The binder covered a patch of a TlpA family protein disulfide reductase from Sphingobacteriaceae that comprised a charged helical face near the C-terminus, a neighboring strand and a loop near the N-terminus. The binder was a nanobody, numbered here sequentially along its chain. All structures and binding outcomes were predictions from modelled interfaces, not measurements.

Target sequence: MKKYLLIVALAISSLVATAQTEPRASTLTKIGDSAPDFTFNIDKDKTASLKDYRSKIVLLNFWATWCPPCREEFPHVQKQIWEKFKNNPKFALFAFAREEGWDKVLPFKESNKYTFAMLPDEGRKIFKLFATQDIPRNIVLDENGKILYQSVGYSDKEFAELVTLLESKLSAK

Starting nanobody: QVQLVESGGALVQPGGSLRLSCAASGFISNPILPRWYRQAPGKEREWVAGMVVAVSKTSYEDSVKGRFTISRDDARNTVYLQMNSLKPEDTAVYYCNVISSAEYWGQGTQVTVSS

At the outset, the binder's CDR1 placed Leu33 against the target's Tyr149 and Glu161, and Arg35 in a salt bridge with Glu161. From CDR2, Val52 and Lys57 rested on the target's Thr164, and Val55 on Ser168. Framework Trp47 lay against the target's Lys157 and Glu158, while Asp62 paired with that lysine. In CDR3, Ile99 and Glu103 leaned on the target's Ile31. Every mutation below was made in the binder.

Following mutation of leucine 33 to lysine and valine 52 to alanine, the target was predicted to be bound far worse than by the starting design. No reliable pose emerged. A charge had replaced the hydrophobic side chain on the target's Tyr149, and a smaller residue faced Thr164, so either mutation could have cost nonpolar contact.

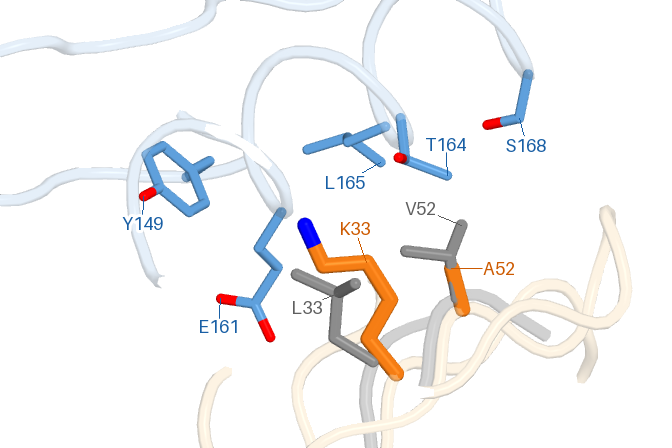
Leucine 33 to lysine and valine 52 to alanine, overlaid on the earlier pose near the target's Tyr149, Glu161 and Thr164, with old side chains gray, new ones orange and target residues blue. Each close-up shows one of several predicted models, with close polar atoms joined by dashes; the text goes by what most predictions agree on, which may be fewer bonds.

Alanine 102 to isoleucine with glutamate 103 to histidine seemed, in the prediction, highly unfavorable to binding. Ala102 had only grazed the target's Ile31, whereas Glu103 had rested against it. The variant could not be placed with confidence, leaving open whether added bulk or lost charge was responsible.

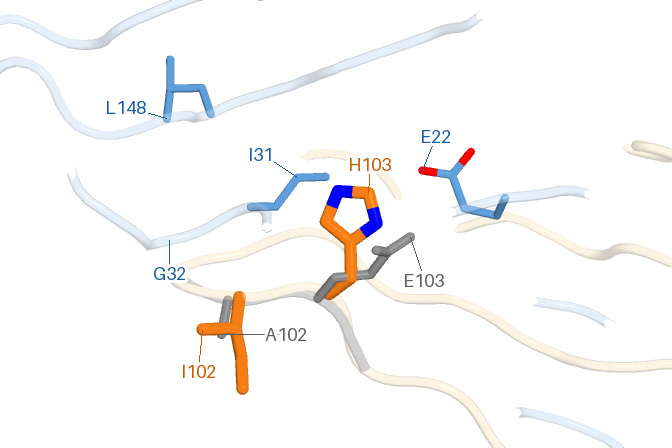
Alanine 102 to isoleucine and glutamate 103 to histidine, overlaid on the earlier pose near the target's Ile31 and Gly32.

Changing isoleucine 32 to leucine and serine 101 to aspartate increased the predicted affinity. Ile32 had brushed the target's Leu148 and Leu165, whereas leucine, branching farther from the backbone, settled against Leu148. Asp101 remained peripheral, near the target's Ile31 and Gly32. Closer hydrophobic packing may have helped, although the mutations were not separated. Both were carried forward.

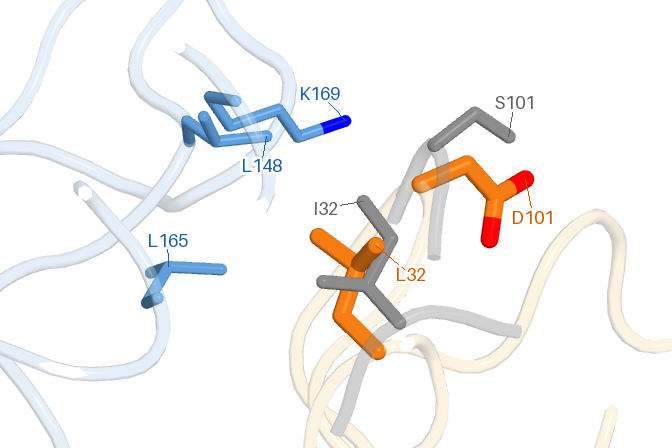
Isoleucine 32 to leucine and serine 101 to aspartate, with the target's Leu148, Leu165 and Lys169.

Predicted binding after valine 52 to leucine and glutamate 103 to glutamine was far worse than that of the best design so far. The model gave no dependable pose. In that best design, Glu103 formed a salt bridge with the target's Arg24, which a neutral amide could not reproduce, and the longer leucine may have fitted poorly against Thr164.

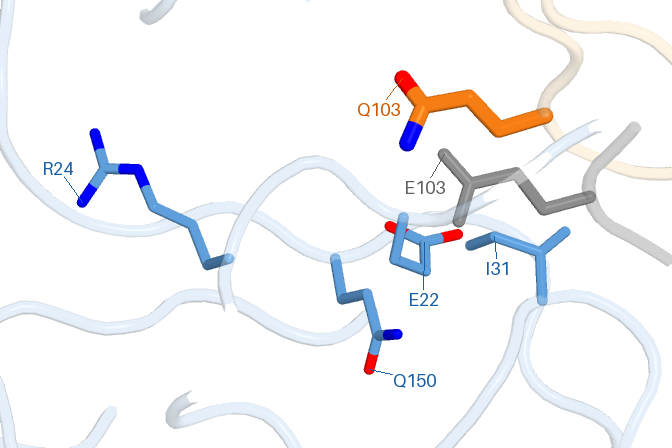
Glutamate 103 to glutamine, with the target's Glu22, Arg24 and Ile31.

The affinity of the variant carrying proline 31 to valine and alanine 102 to arginine was estimated to be higher than that of the best design so far. Neither residue at binder position 31 held a stable contact. Arg102, however, formed a salt bridge with the target's Asp33, where alanine had merely skimmed Ile31. This charge pair was a plausible source of the gain, though an indirect contribution from the valine remained possible. Both mutations were kept.

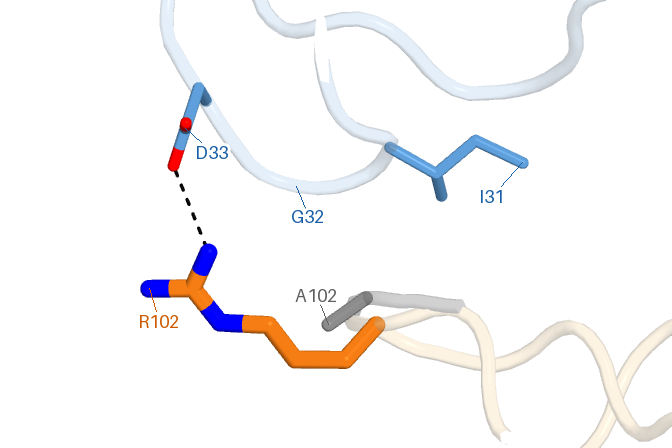
Alanine 102 to arginine, with the target's Ile31, Gly32 and Asp33.

With isoleucine 99 to valine and glutamate 103 to arginine included, the binder was expected to underperform the best design so far. The shorter Val99 lost the target's Ile31. Arg103 also left Ile31 and paired with Glu158, whereas the glutamate had lain near the like-charged Glu22. The pose shifted: the binder's Leu32 and Leu33 gained contact with the target's Ile31, and Arg35 with Glu158, but Leu33 left Glu161, Val52 left Thr164 and Asp62 lost Lys157. The new contacts apparently did not repay this weaker hold on the helix.

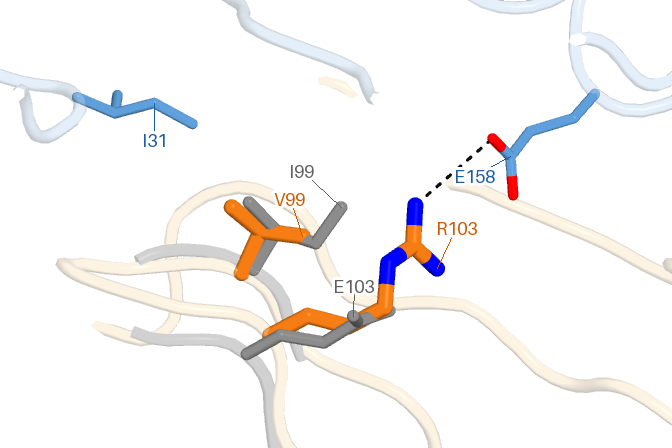
Isoleucine 99 to valine and glutamate 103 to arginine, with the old binder overlaid on the new pose, beside the target's Ile31 and Glu158.

Following arginine 35 to lysine and serine 100 to aspartate, the target was predicted to be bound far worse than by the best design so far. No credible pose was found. Lysine retained the charge but lacked the reach and forked guanidinium with which Arg35 had engaged the target's Glu161. Aspartate, meanwhile, added a charge where serine had grazed the hydrophobic Ile31. Either could have been costly.

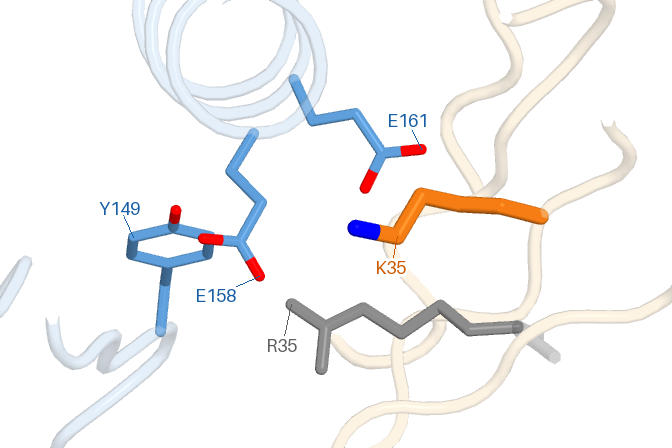
Arginine 35 to lysine, with the target's Tyr149, Glu158 and Glu161.

Serine 59 to glycine, placed alone in the best design so far, appeared favorable to predicted binding. Neither residue at this CDR2 position made a lasting contact with the target, so the contacts did not explain the gain. The glycine was retained.

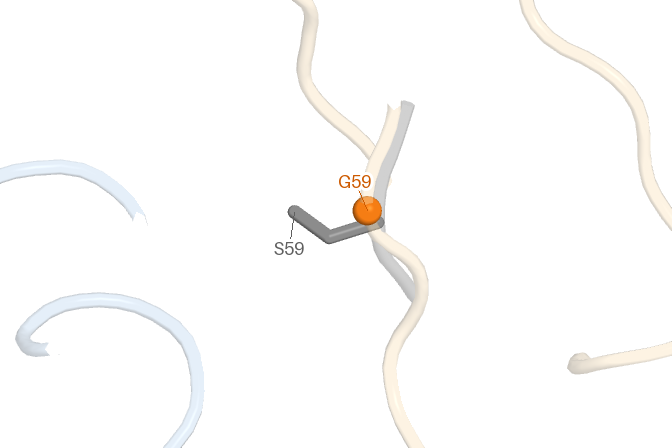
Serine 59 to glycine, with no target residue close enough to be drawn.

Together, valine 52 to proline, lysine 57 to histidine, isoleucine 99 to valine and glutamate 103 to threonine sharply decreased the predicted affinity. The first two replaced residues resting on the target's Thr164, and the others shortened side chains on its Ile31. With both areas disturbed and no trustworthy pose, the loss could not be apportioned.

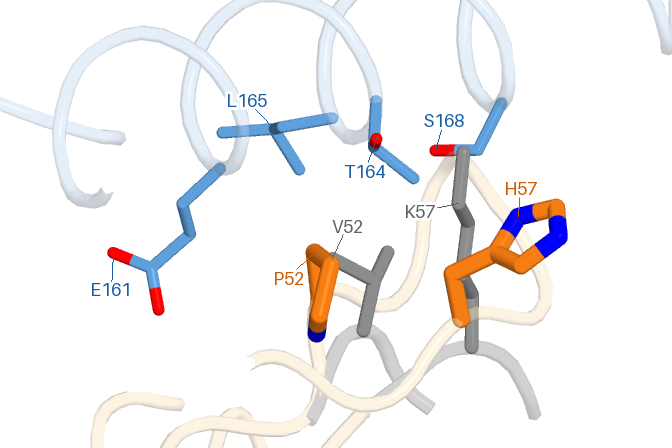
Valine 52 to proline and lysine 57 to histidine, overlaid on the earlier pose near the target's Glu161, Thr164 and Ser168.

Computed binding after glycine 50 to histidine, valine 52 to leucine, alanine 54 to threonine and isoleucine 99 to valine was much worse than that of the best design so far. The three larger residues all gained contact: His50 hydrogen-bonded to the target's Glu161, Leu52 spanned Glu161 and Thr164, and Thr54 lay against Ser168. Val99, however, only skimmed the target's Ile31 and Leu148. The pose also moved, parting the binder's Leu33 from Tyr149, Trp47 from Glu158 and Lys57 from Thr164. Extra bulk against the helix may have displaced more useful contacts than it created.

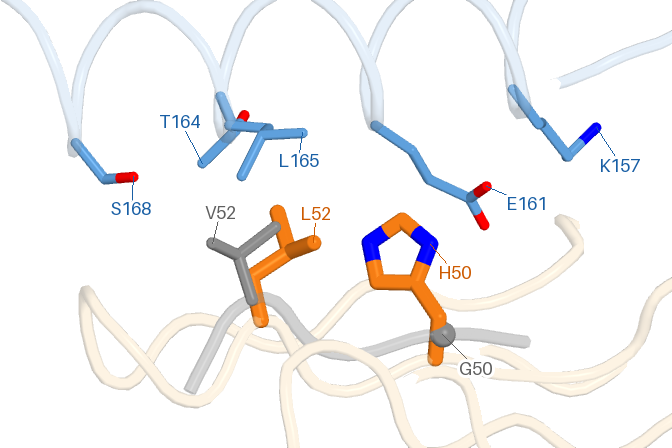
Glycine 50 to histidine and valine 52 to leucine, with the target's Lys157, Glu161 and Thr164.

With valine 52 to glutamine and isoleucine 99 to phenylalanine, affinity was estimated to be far below that of the best design so far. The binder's position became uncertain. Branched aliphatic residues on the target's Thr164 and Ile31 had given way to a polar amide and a rigid ring, either of which may have packed poorly.

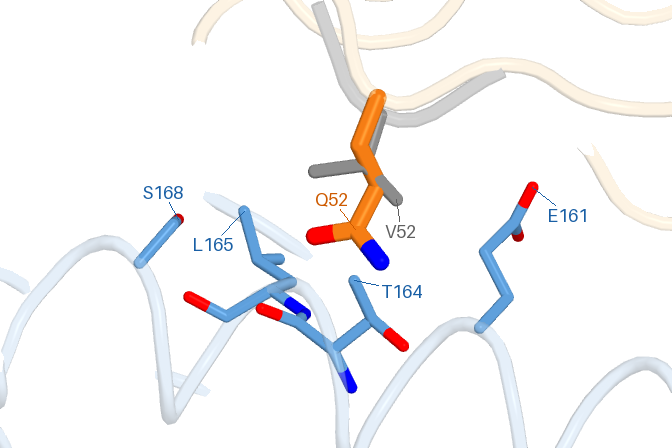
Valine 52 to glutamine, overlaid on the earlier pose near the target's Glu161, Thr164 and Leu165.

A binder including arginine 35 to tyrosine, valine 52 to tyrosine, valine 55 to proline and serine 100 to histidine was expected to fall far short of the best design so far. It had no convincing pose. Val55 and Ser100 had made only glancing contacts, so likelier causes were the lost salt bridge from Arg35 to the target's Glu161 or a large ring facing Thr164, though proline could also have distorted CDR2.

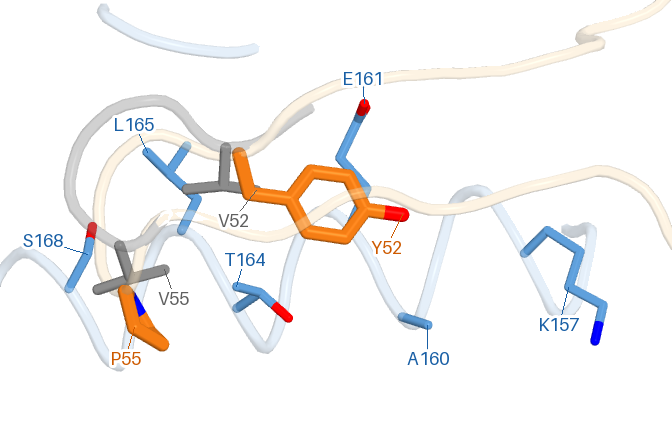
Valine 52 to tyrosine and valine 55 to proline, overlaid on the earlier pose near the target's Glu161, Thr164 and Ser168.

Following leucine 32 to isoleucine, glycine 59 to serine, aspartate 101 to serine and glutamate 103 to glutamine, predicted binding was far worse than for the best design so far. Contacts changed little: Gln103 still rested on the target's Ile31, and the other three residues touched the target only lightly. The variant undid three retained mutations and removed the charge at position 103, but its contacts did not account for so large a loss.

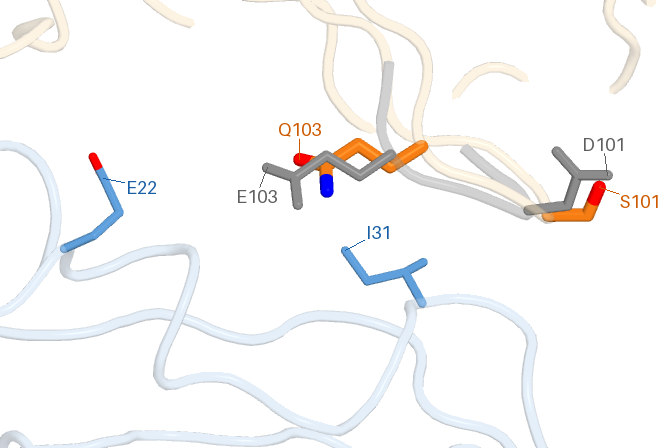
Aspartate 101 to serine and glutamate 103 to glutamine, with the target's Glu22 and Ile31.

The combination of leucine 32 to isoleucine, leucine 33 to phenylalanine, proline 34 to alanine and arginine 102 to glycine seemed strongly unfavorable to computed binding. Yet contacts grew. Ile32 lay against the target's Leu148, which leucine now only brushed, so packing there could not simply explain a preference for leucine. Phe33 added the target's Leu165 to Tyr149 and Glu161, and the binder's Trp47 gained a hydrogen bond to Glu161. Position 34 stayed out of contact. Glycine could not pair with the target's Asp33, but Arg102 also lacked that bridge in this comparison, leaving the loss unexplained.

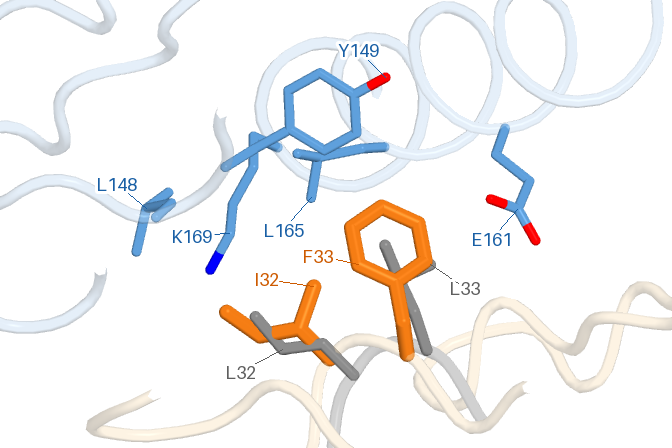
Leucine 32 to isoleucine and leucine 33 to phenylalanine, with the target's Leu148, Tyr149, Glu161 and Leu165.

Changing lysine 57 to threonine and glutamate 103 to tyrosine greatly decreased the predicted affinity. No pose could be assigned reliably. Threonine may have been too short to cover the target's Thr164, while tyrosine replaced an acid with a bulky neutral ring beside its Ile31.

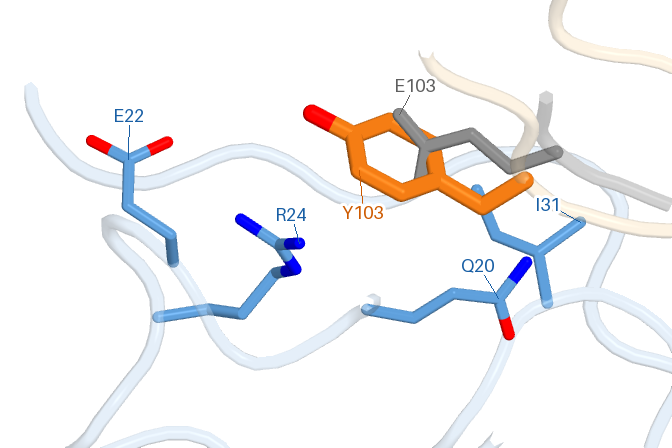
Glutamate 103 to tyrosine, with the target's Glu22, Arg24 and Ile31.

Modelled binding after aspartate 101 to glutamate was on par with that of the best design so far. Both acids just brushed the target's Ile31 and Gly32, suggesting that length mattered little at this peripheral position. Aspartate stayed in place.

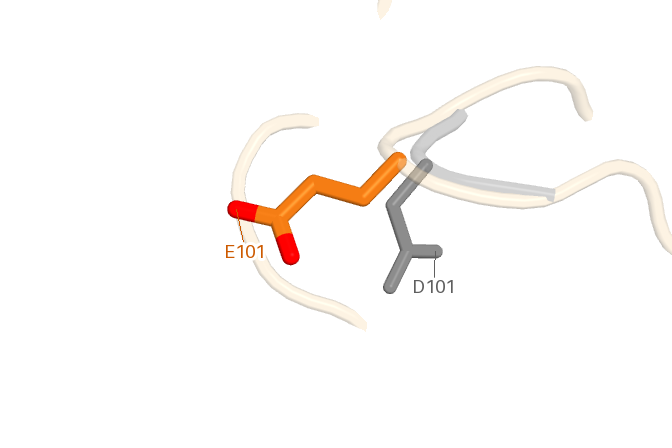
Aspartate 101 to glutamate, with no target residue near enough to be drawn.

The affinity of the variant with alanine 54 to glutamate, valine 55 to leucine, serine 56 to lysine and serine 100 to alanine was estimated to exceed that of the best design so far. Ala54 and Val55 had only skimmed the helix. Glu54 now lay against the target's Ser168 and formed a salt bridge with Lys169, while Leu55 covered Glu167 and Ser168. Position 56 remained out of contact, position 100 still grazed the target's Ile31, and the binder's Leu33 gained Leu165. The longer side chains at 54 and 55 probably extended the interface, although no mutation was tested alone. All four were adopted.

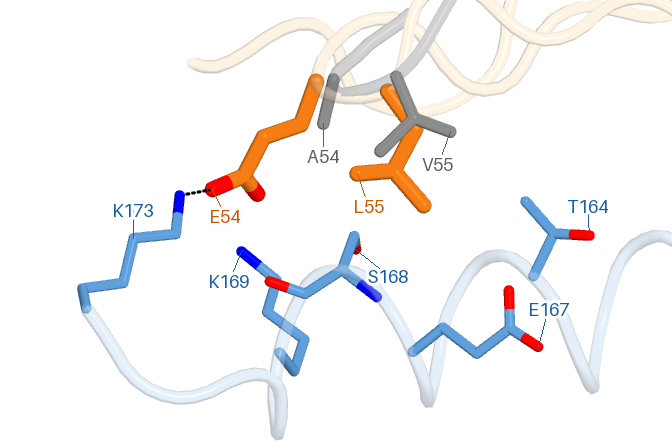
Alanine 54 to glutamate and valine 55 to leucine, with the target's Glu167, Ser168 and Lys169.

This variant was the best overall, with a confidently modelled interface and predicted binding far better than at the start. It had acquired Val31, Leu32, Glu54, Leu55, Lys56, Gly59, Ala100, Asp101 and Arg102.

Final nanobody: QVQLVESGGALVQPGGSLRLSCAASGFISNVLLPRWYRQAPGKEREWVAGMVVELKKTGYEDSVKGRFTISRDDARNTVYLQMNSLKPEDTAVYYCNVIADREYWGQGTQVTVSS

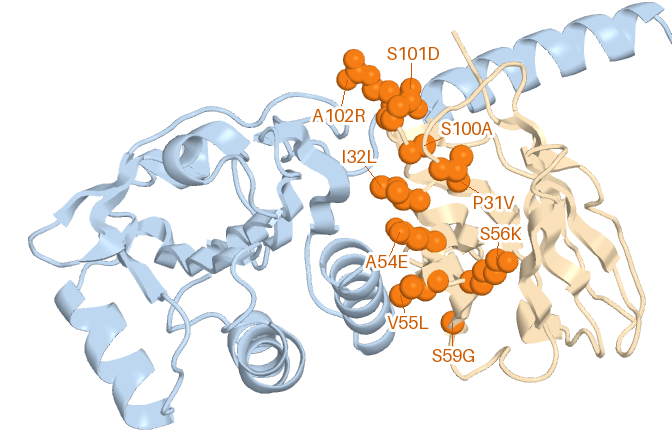
The final complex, with the target pale blue, the binder pale orange and side chains that differ from the start as orange spheres.

The predictions favored a binder that held the target's helix and N-terminal loop together. Its core needed modestly sized aliphatic side chains: Leu33 on the target's Tyr149, Glu161 and Leu165, Val52 on Thr164 and Ile99 on Ile31, with Leu32 nearby on Leu148. Charges complemented these, pairing the binder's Arg35 with Glu161, Lys57 with Glu167, Asp62 with Lys157 and Glu103 with Arg24, although the Glu103 bridge was not present in every model. Framework Trp47 covered the target's Lys157 and Glu158, and Tyr37 hydrogen-bonded to Glu158, but the framework was never varied.

Predicted gains came mostly with longer side chains at the margins, namely an acid at binder position 54 for the target's Lys169, leucine at 55 for Glu167 and Ser168, and arginine at 102 for Asp33. Glycine at 59 helped without a visible contact, and either acid served at 101. The predictions disfavored every variant that replaced the binder's Leu33, Arg35, Val52, Lys57, Ile99 or Glu103, though always in combination with other mutations. On that evidence, the changes to avoid were resizing the core residues, removing their neighboring charges and adding contacts that shifted the binder on the helix.